The target is a helix-turn-helix protein from Ruminococcus: MIAKRLKEARKKAKLSQEKVAELLNTSRSNISKYENGNANPDLDIFAELCKIYNVSADEILGIERETYTNNYNISSHDNSTQNININNK

The starting antibody Fv, with heavy (HC) and light (LC) chains each numbered sequentially: VH: EVQLVESGGGLVQPGGSLRLSCAASGFTFSRYPMTWVRQAPGKGLEWVSVIRSSGSTNYADSVKGRFTISRHNSKNTLFLQMNSLRAEDTAVYYCARGWLVTPMEVWGQGTTVTVSS VL: DIQMTQSPSSLSASVGDRVTITCRASQSVKHRLNWYQQKPGKAPKLLIFAADLLDTGAPSRFSGSGSGTDFTLTISSLQPEDFATYYCQQDNRNSPWTFGQGTKLEIK

All structures and outcomes here are computed, and none has been confirmed by experiment.

In the first trial, HC L100T with LC D52Y is likely a major setback. HC L100, in CDR-H3, lies against target L24 and E48, while LC D52, in CDR-L2, forms a salt bridge with target K19. The variant cannot be placed reliably, perhaps because it gives up both hydrophobic surface and a charge pair. The starting design stays the running best.

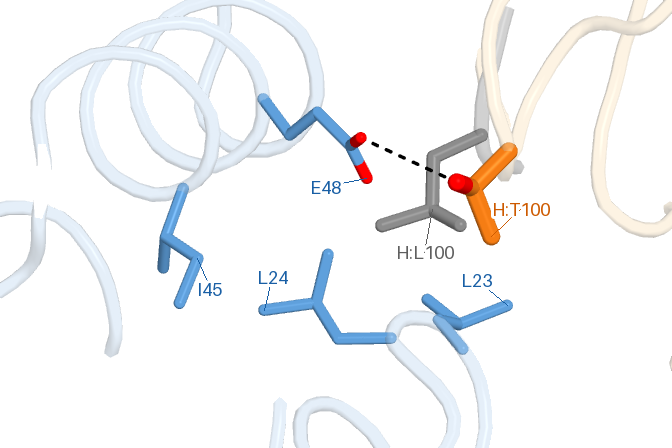
HC L100T near target L23, L24, I45 and E48, with the old side chain gray, the new one orange and target residues blue. In every panel, a dashed line is a polar contact in that particular model; only those that persist from model to model count as bonds in the text.

Once HC W99F and LC L53F are introduced, the predicted interaction weakens. HC W99 in CDR-H3 rests against target E48, and LC L53 in CDR-L2 only grazes target L15, L23 and I52. No dependable binding geometry emerges, so I can't say which phenylalanine is the problem.

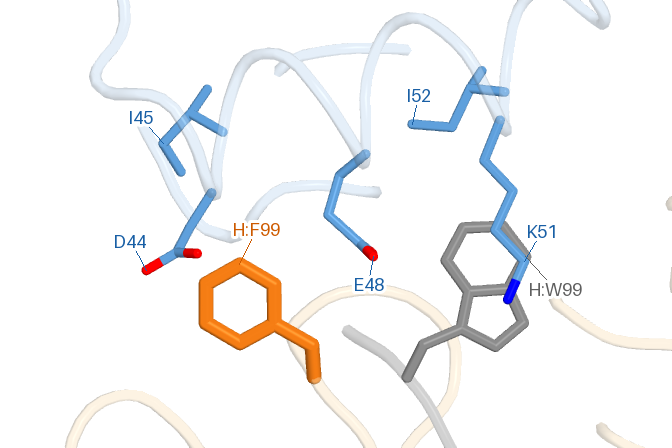
HC W99F beside target D44, E48 and K51.

The HC W99Y, LC A50Q variant is predicted to bind much more weakly than the running best. LC A50 in CDR-L2 touches target L23 and makes a backbone hydrogen bond to target K19. Glutamine may be too large for such a close approach, but the placement is uncertain, and the tyrosine could equally be responsible.

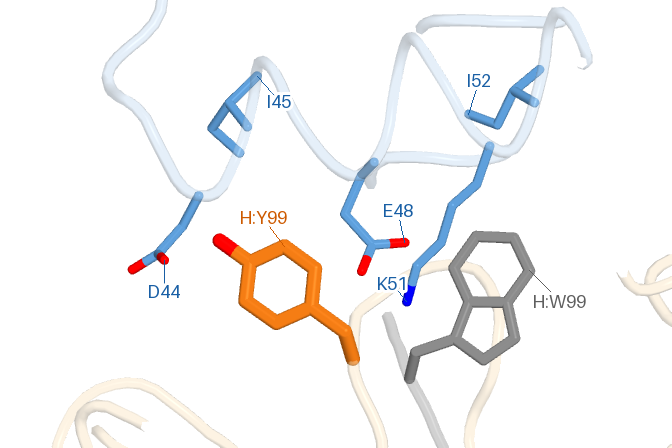
HC W99Y with target E48 and K51 nearby.

Incorporating LC L53I and LC T56A is expected to leave affinity about the same. Isoleucine settles against target L15, which leucine only brushed. Further along CDR-L2, the alanine trades threonine's faint contact with target N54 for one with target H77 as the binder shifts position. The rearrangement brings no net gain, and neither mutation is kept.

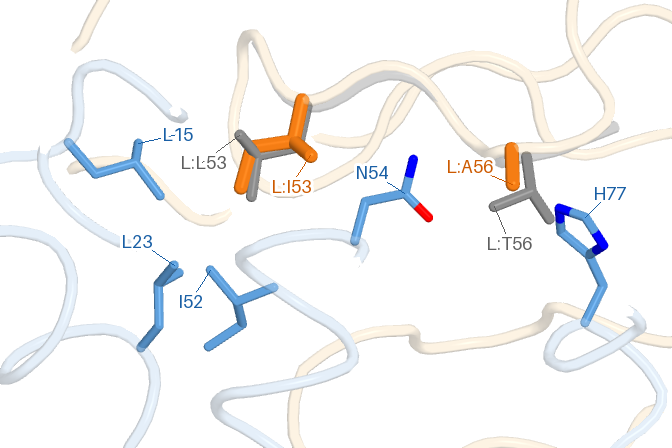
LC L53I and T56A with target L15, N54 and H77, the old binder superimposed on the new pose.

HC W99M with HC V101A is likely a large improvement. Where tryptophan met target E48, methionine reaches target A47, E48 and K51. The alanine loses valine's contact with target L23, keeps target I52 and gains a backbone hydrogen bond to target E48. My reading is that a flexible chain and a smaller neighbour let CDR-H3 sit closer to this helix, though their contributions can't be separated. Both are carried forward in the new running best.

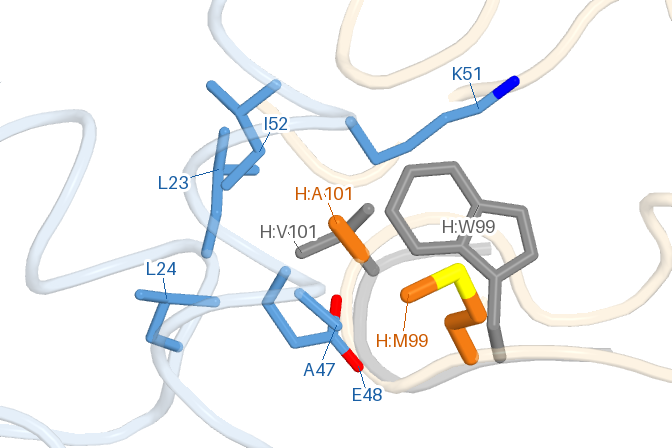
HC W99M and V101A among target L23, A47, E48, K51 and I52.

With HC L100N and LC F49Y introduced, the modelled interaction weakens. Asparagine keeps leucine's contacts and adds a hydrogen bond to target E48. However, tyrosine at the framework position only skims target K51 and I52, where phenylalanine sat snugly. HC M99 also loses target A47, and LC D55 loses its salt bridge to target K51. The extra hydrogen bond apparently can't make up for this loosening.

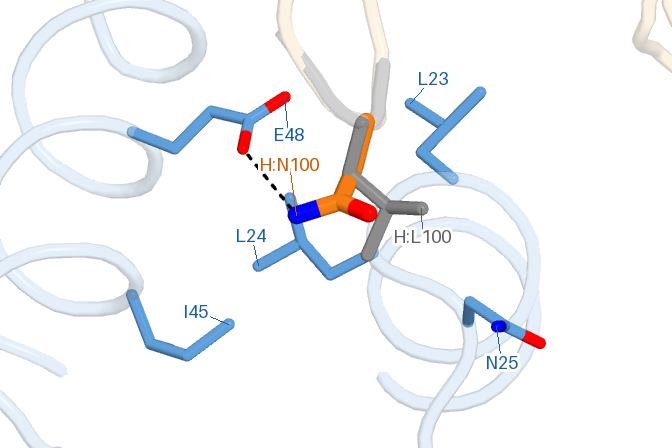
HC L100N near target L24 and E48, with the old binder overlaid on the new pose.

The HC E105D, LC F49Y variant is expected to show weaker binding than the running best. The shorter acid in CDR-H3 still pairs with target K51, but the tyrosine retains only target I52. HC R97 now sits near target K51, putting like charges together, and the LC D55 salt bridge disappears. That bridge is lost in both LC F49Y variants, which casts suspicion on the added hydroxyl without isolating it.

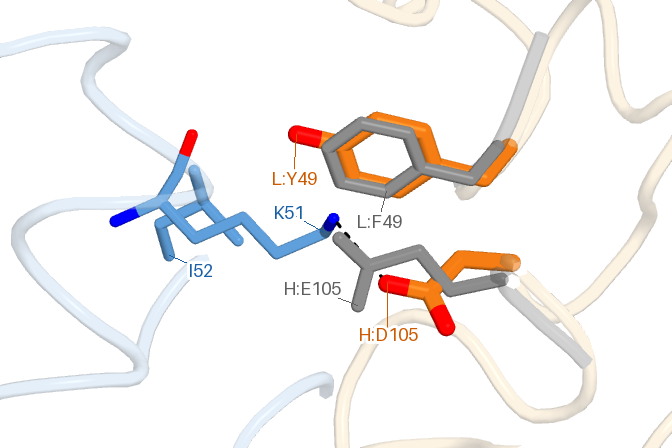
LC F49Y and HC E105D around target K51 and I52.

Incorporating HC A101Y and LC K30Y is predicted to reduce affinity sharply. HC A101 sits against target I52 with its backbone bonded to target E48, and LC K30 in CDR-L1 lies along target E22. The variant has no trustworthy pose. Crowding in CDR-H3 is a plausible cause, since the running best has only a methyl group there.

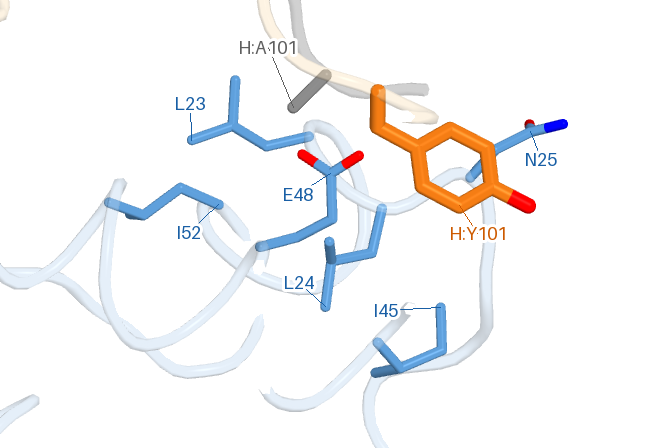
HC A101Y amid target L23, L24, E48 and I52.

HC M99H with LC K30R is likely a serious setback. Histidine hydrogen-bonds to target E48 and arginine adds a salt bridge to target E22, which sounds attractive. But the contact with target A47 goes, as do the HC A101 backbone bond and the hold of LC F49 and LC D55 on target K51. A rigid ring may fit this helix less well than methionine does.

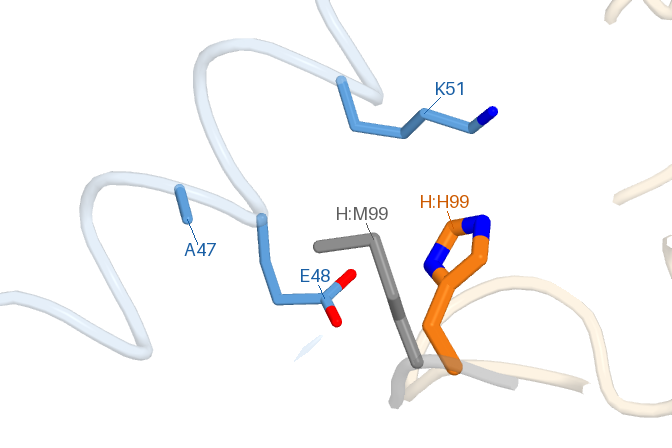
HC M99H facing target A47, E48 and K51.

Once HC L100I and LC K30T are in place, the computed interaction weakens. Isoleucine keeps the contacts with target L24 and E48, including the backbone bond, and threonine adds a hydrogen bond to target E22. The contacts don't explain the decline.

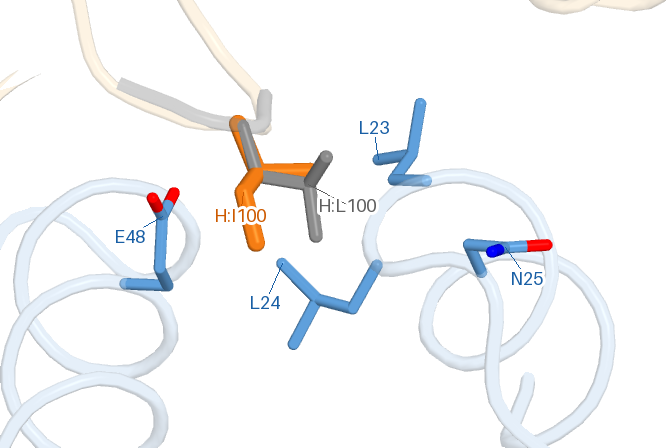
HC L100I next to target L24 and E48.

The HC L100V, LC D52S variant is expected to bind far more weakly than the running best. Valine keeps leucine's partners, but serine reduces the salt bridge with target K19 to a hydrogen bond, and LC R93 in CDR-L3 loses target N25. A neutral hydroxyl is probably a poor substitute for a carboxylate opposite lysine, although valine's shorter reach may also matter.

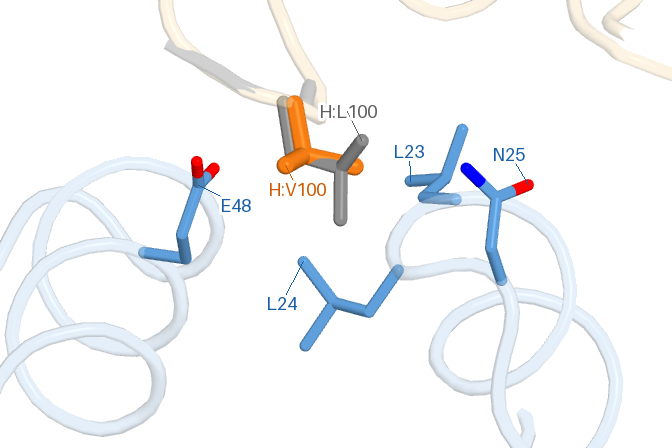
HC L100V with target L24, N25 and E48.

Incorporating HC L100F and LC R93L is expected to lower affinity. Phenylalanine adds target L23 and N25 to the old contacts, and the new LC leucine touches target N25 as arginine did. The binder shifts, possibly to make room for the ring, so broader contact need not mean a better fit.

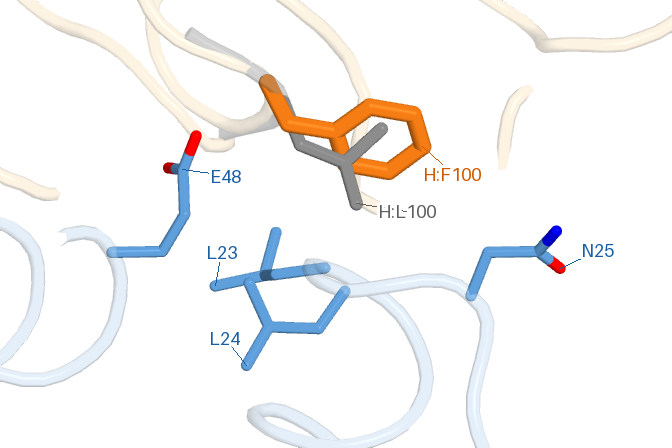
HC L100F alongside target L23, L24, N25 and E48.

LC R32V with LC F49D is likely a big step backward. LC R32 in CDR-L1 hydrogen-bonds to the backbone of target L23, which a valine side chain cannot do. Aspartate replaces the ring covering target K51 and I52, and could put a charge against a hydrophobic surface. These remain inferences, as no convincing complex is predicted.

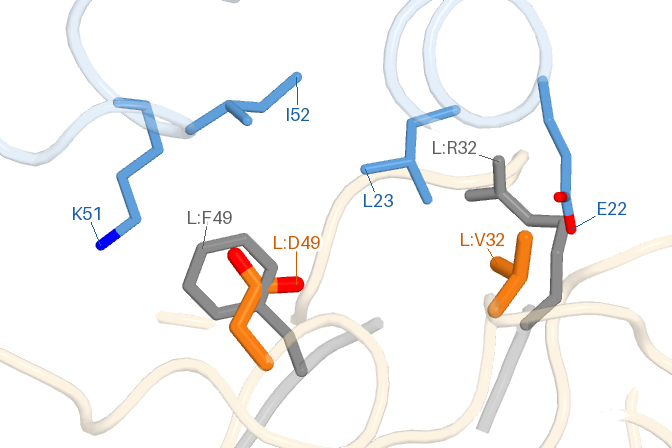
LC F49D and R32V near target L23, K51 and I52, with the variant superimposed on the earlier design's pose.

When LC L53R and LC T56I are introduced, the predicted interaction weakens greatly. Arginine keeps the contact with target L15 and adds hydrogen bonds to the backbone of target A13 and I52. Isoleucine cannot make the hydrogen bond that threonine has with target N54 in the running best, and hardly reaches that residue. The cost could come from that loss or from partly burying a charge beside a leucine.

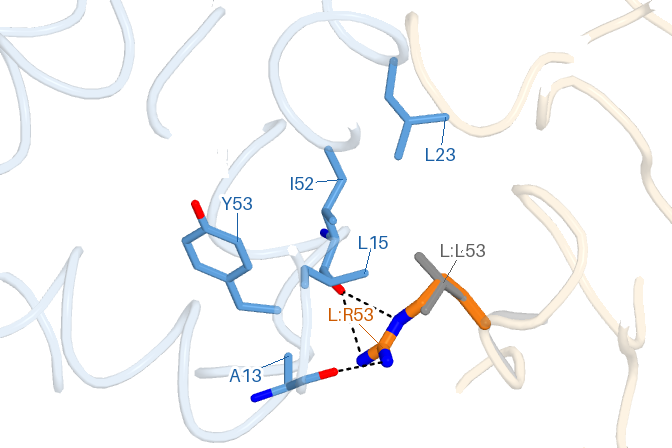
LC L53R among target A13, L15 and I52.

The LC H31E, LC L53F variant is predicted to show far weaker binding than the running best. LC H31 in CDR-L1 lies against target K19 and E22, hydrogen-bonding to the latter through both backbone and side chain. A glutamate there might repel target E22, and phenylalanine may be too bulky beside target L15. The pose is too uncertain to check either idea.

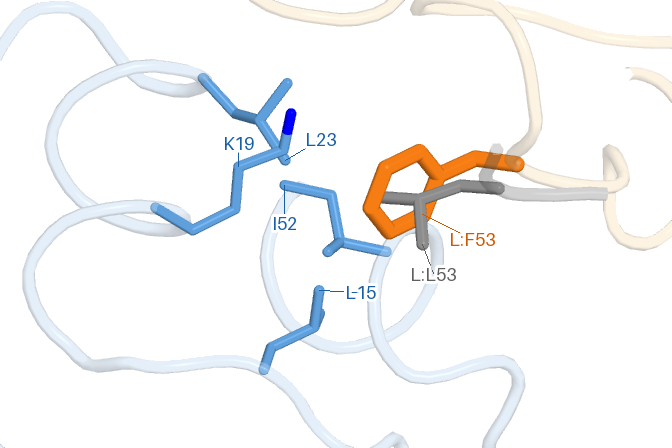
LC L53F near target L15, L23 and I52.

Incorporating HC T102I and LC L53I is predicted to boost affinity. In CDR-H3, threonine scarcely reached target K51, whereas isoleucine rests against it, probably along the lysine's hydrocarbon stem. LC F49 gives up its own contact with that lysine, and LC I53 touches target L15 as leucine did. The earlier LC L53I variant was a wash, which hints that HC T102I matters more, but the background and partner mutation differed. Both join the running best.

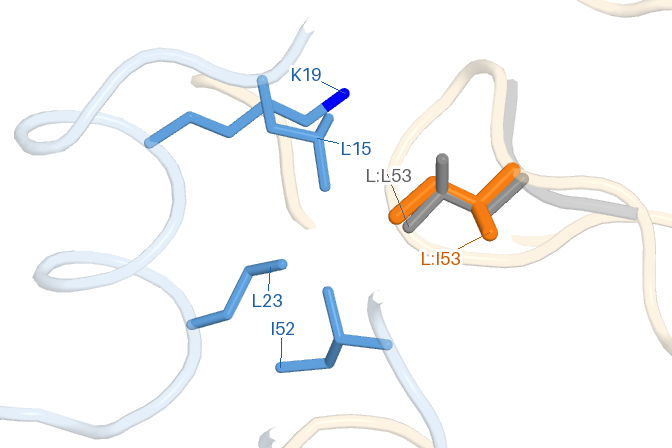
LC L53I beside target L15, L23 and I52.

LC R32P with LC D55N is likely a major setback. Proline loses the hydrogen bond to the backbone of target L23 and finds no stable contact in its place. Asparagine in CDR-L2 turns the salt bridge with target K51 into a hydrogen bond. LC T56 bonds to target N54, but that seems too little to offset losses at both ends of the site.

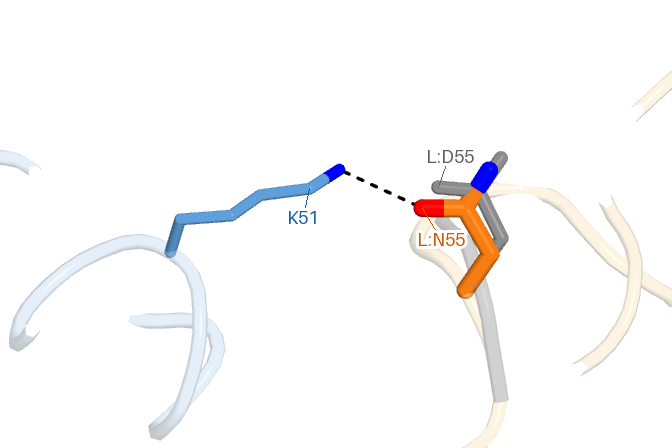
LC D55N opposite target K51.

The best design overall carries HC W99M, HC V101A, HC T102I and LC L53I. It has a confidently modelled interface and is predicted to bind much better than the start: VH: EVQLVESGGGLVQPGGSLRLSCAASGFTFSRYPMTWVRQAPGKGLEWVSVIRSSGSTNYADSVKGRFTISRHNSKNTLFLQMNSLRAEDTAVYYCARGMLAIPMEVWGQGTTVTVSS VL: DIQMTQSPSSLSASVGDRVTITCRASQSVKHRLNWYQQKPGKAPKLLIFAADILDTGAPSRFSGSGSGTDFTLTISSLQPEDFATYYCQQDNRNSPWTFGQGTKLEIK

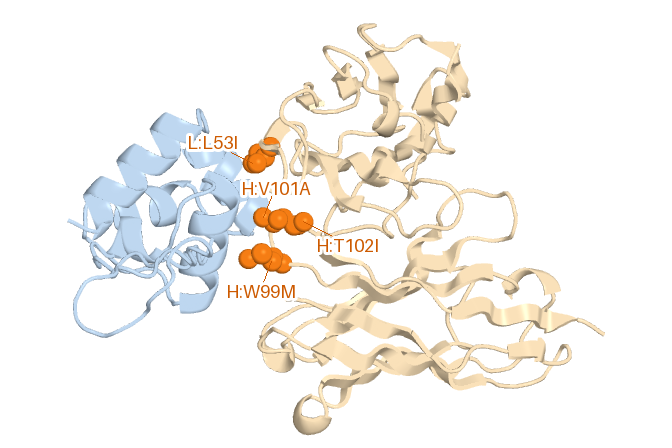
The final complex, with the target pale blue, the binder pale orange and the mutated side chains as orange spheres.

So what does this target want? Along the helix bearing target A47, E48, K51 and I52, the predictions favor a compact, aliphatic CDR-H3. That means flexible methionine at HC 99, leucine at HC 100 reaching target L24, small alanine at HC 101 and isoleucine at HC 102. The backbone of HC L100 and A101 hydrogen-bonds to target E48. On the light chain, the favored hydrophobic contacts are LC F49 against target I52, LC A50 against target L23, and isoleucine or leucine at LC 53 against target L15.

Around that core, the predictions favor keeping the charge pairs: HC E105 and LC D55 with target K51, LC D52 with target K19, and HC R31, never varied here, with target D44. They also favor keeping LC H31 bonded to target E22 and LC R32 bonded to the backbone of target L23.

I would avoid rings at HC 99 to 101 and LC 53, replacements for HC L100 or LC F49, neutralizing the LC aspartates, and adding hydrogen bonds at the expense of existing contacts. Every mutation was tried in a pair, so treat these position-by-position preferences as inferences from predicted results.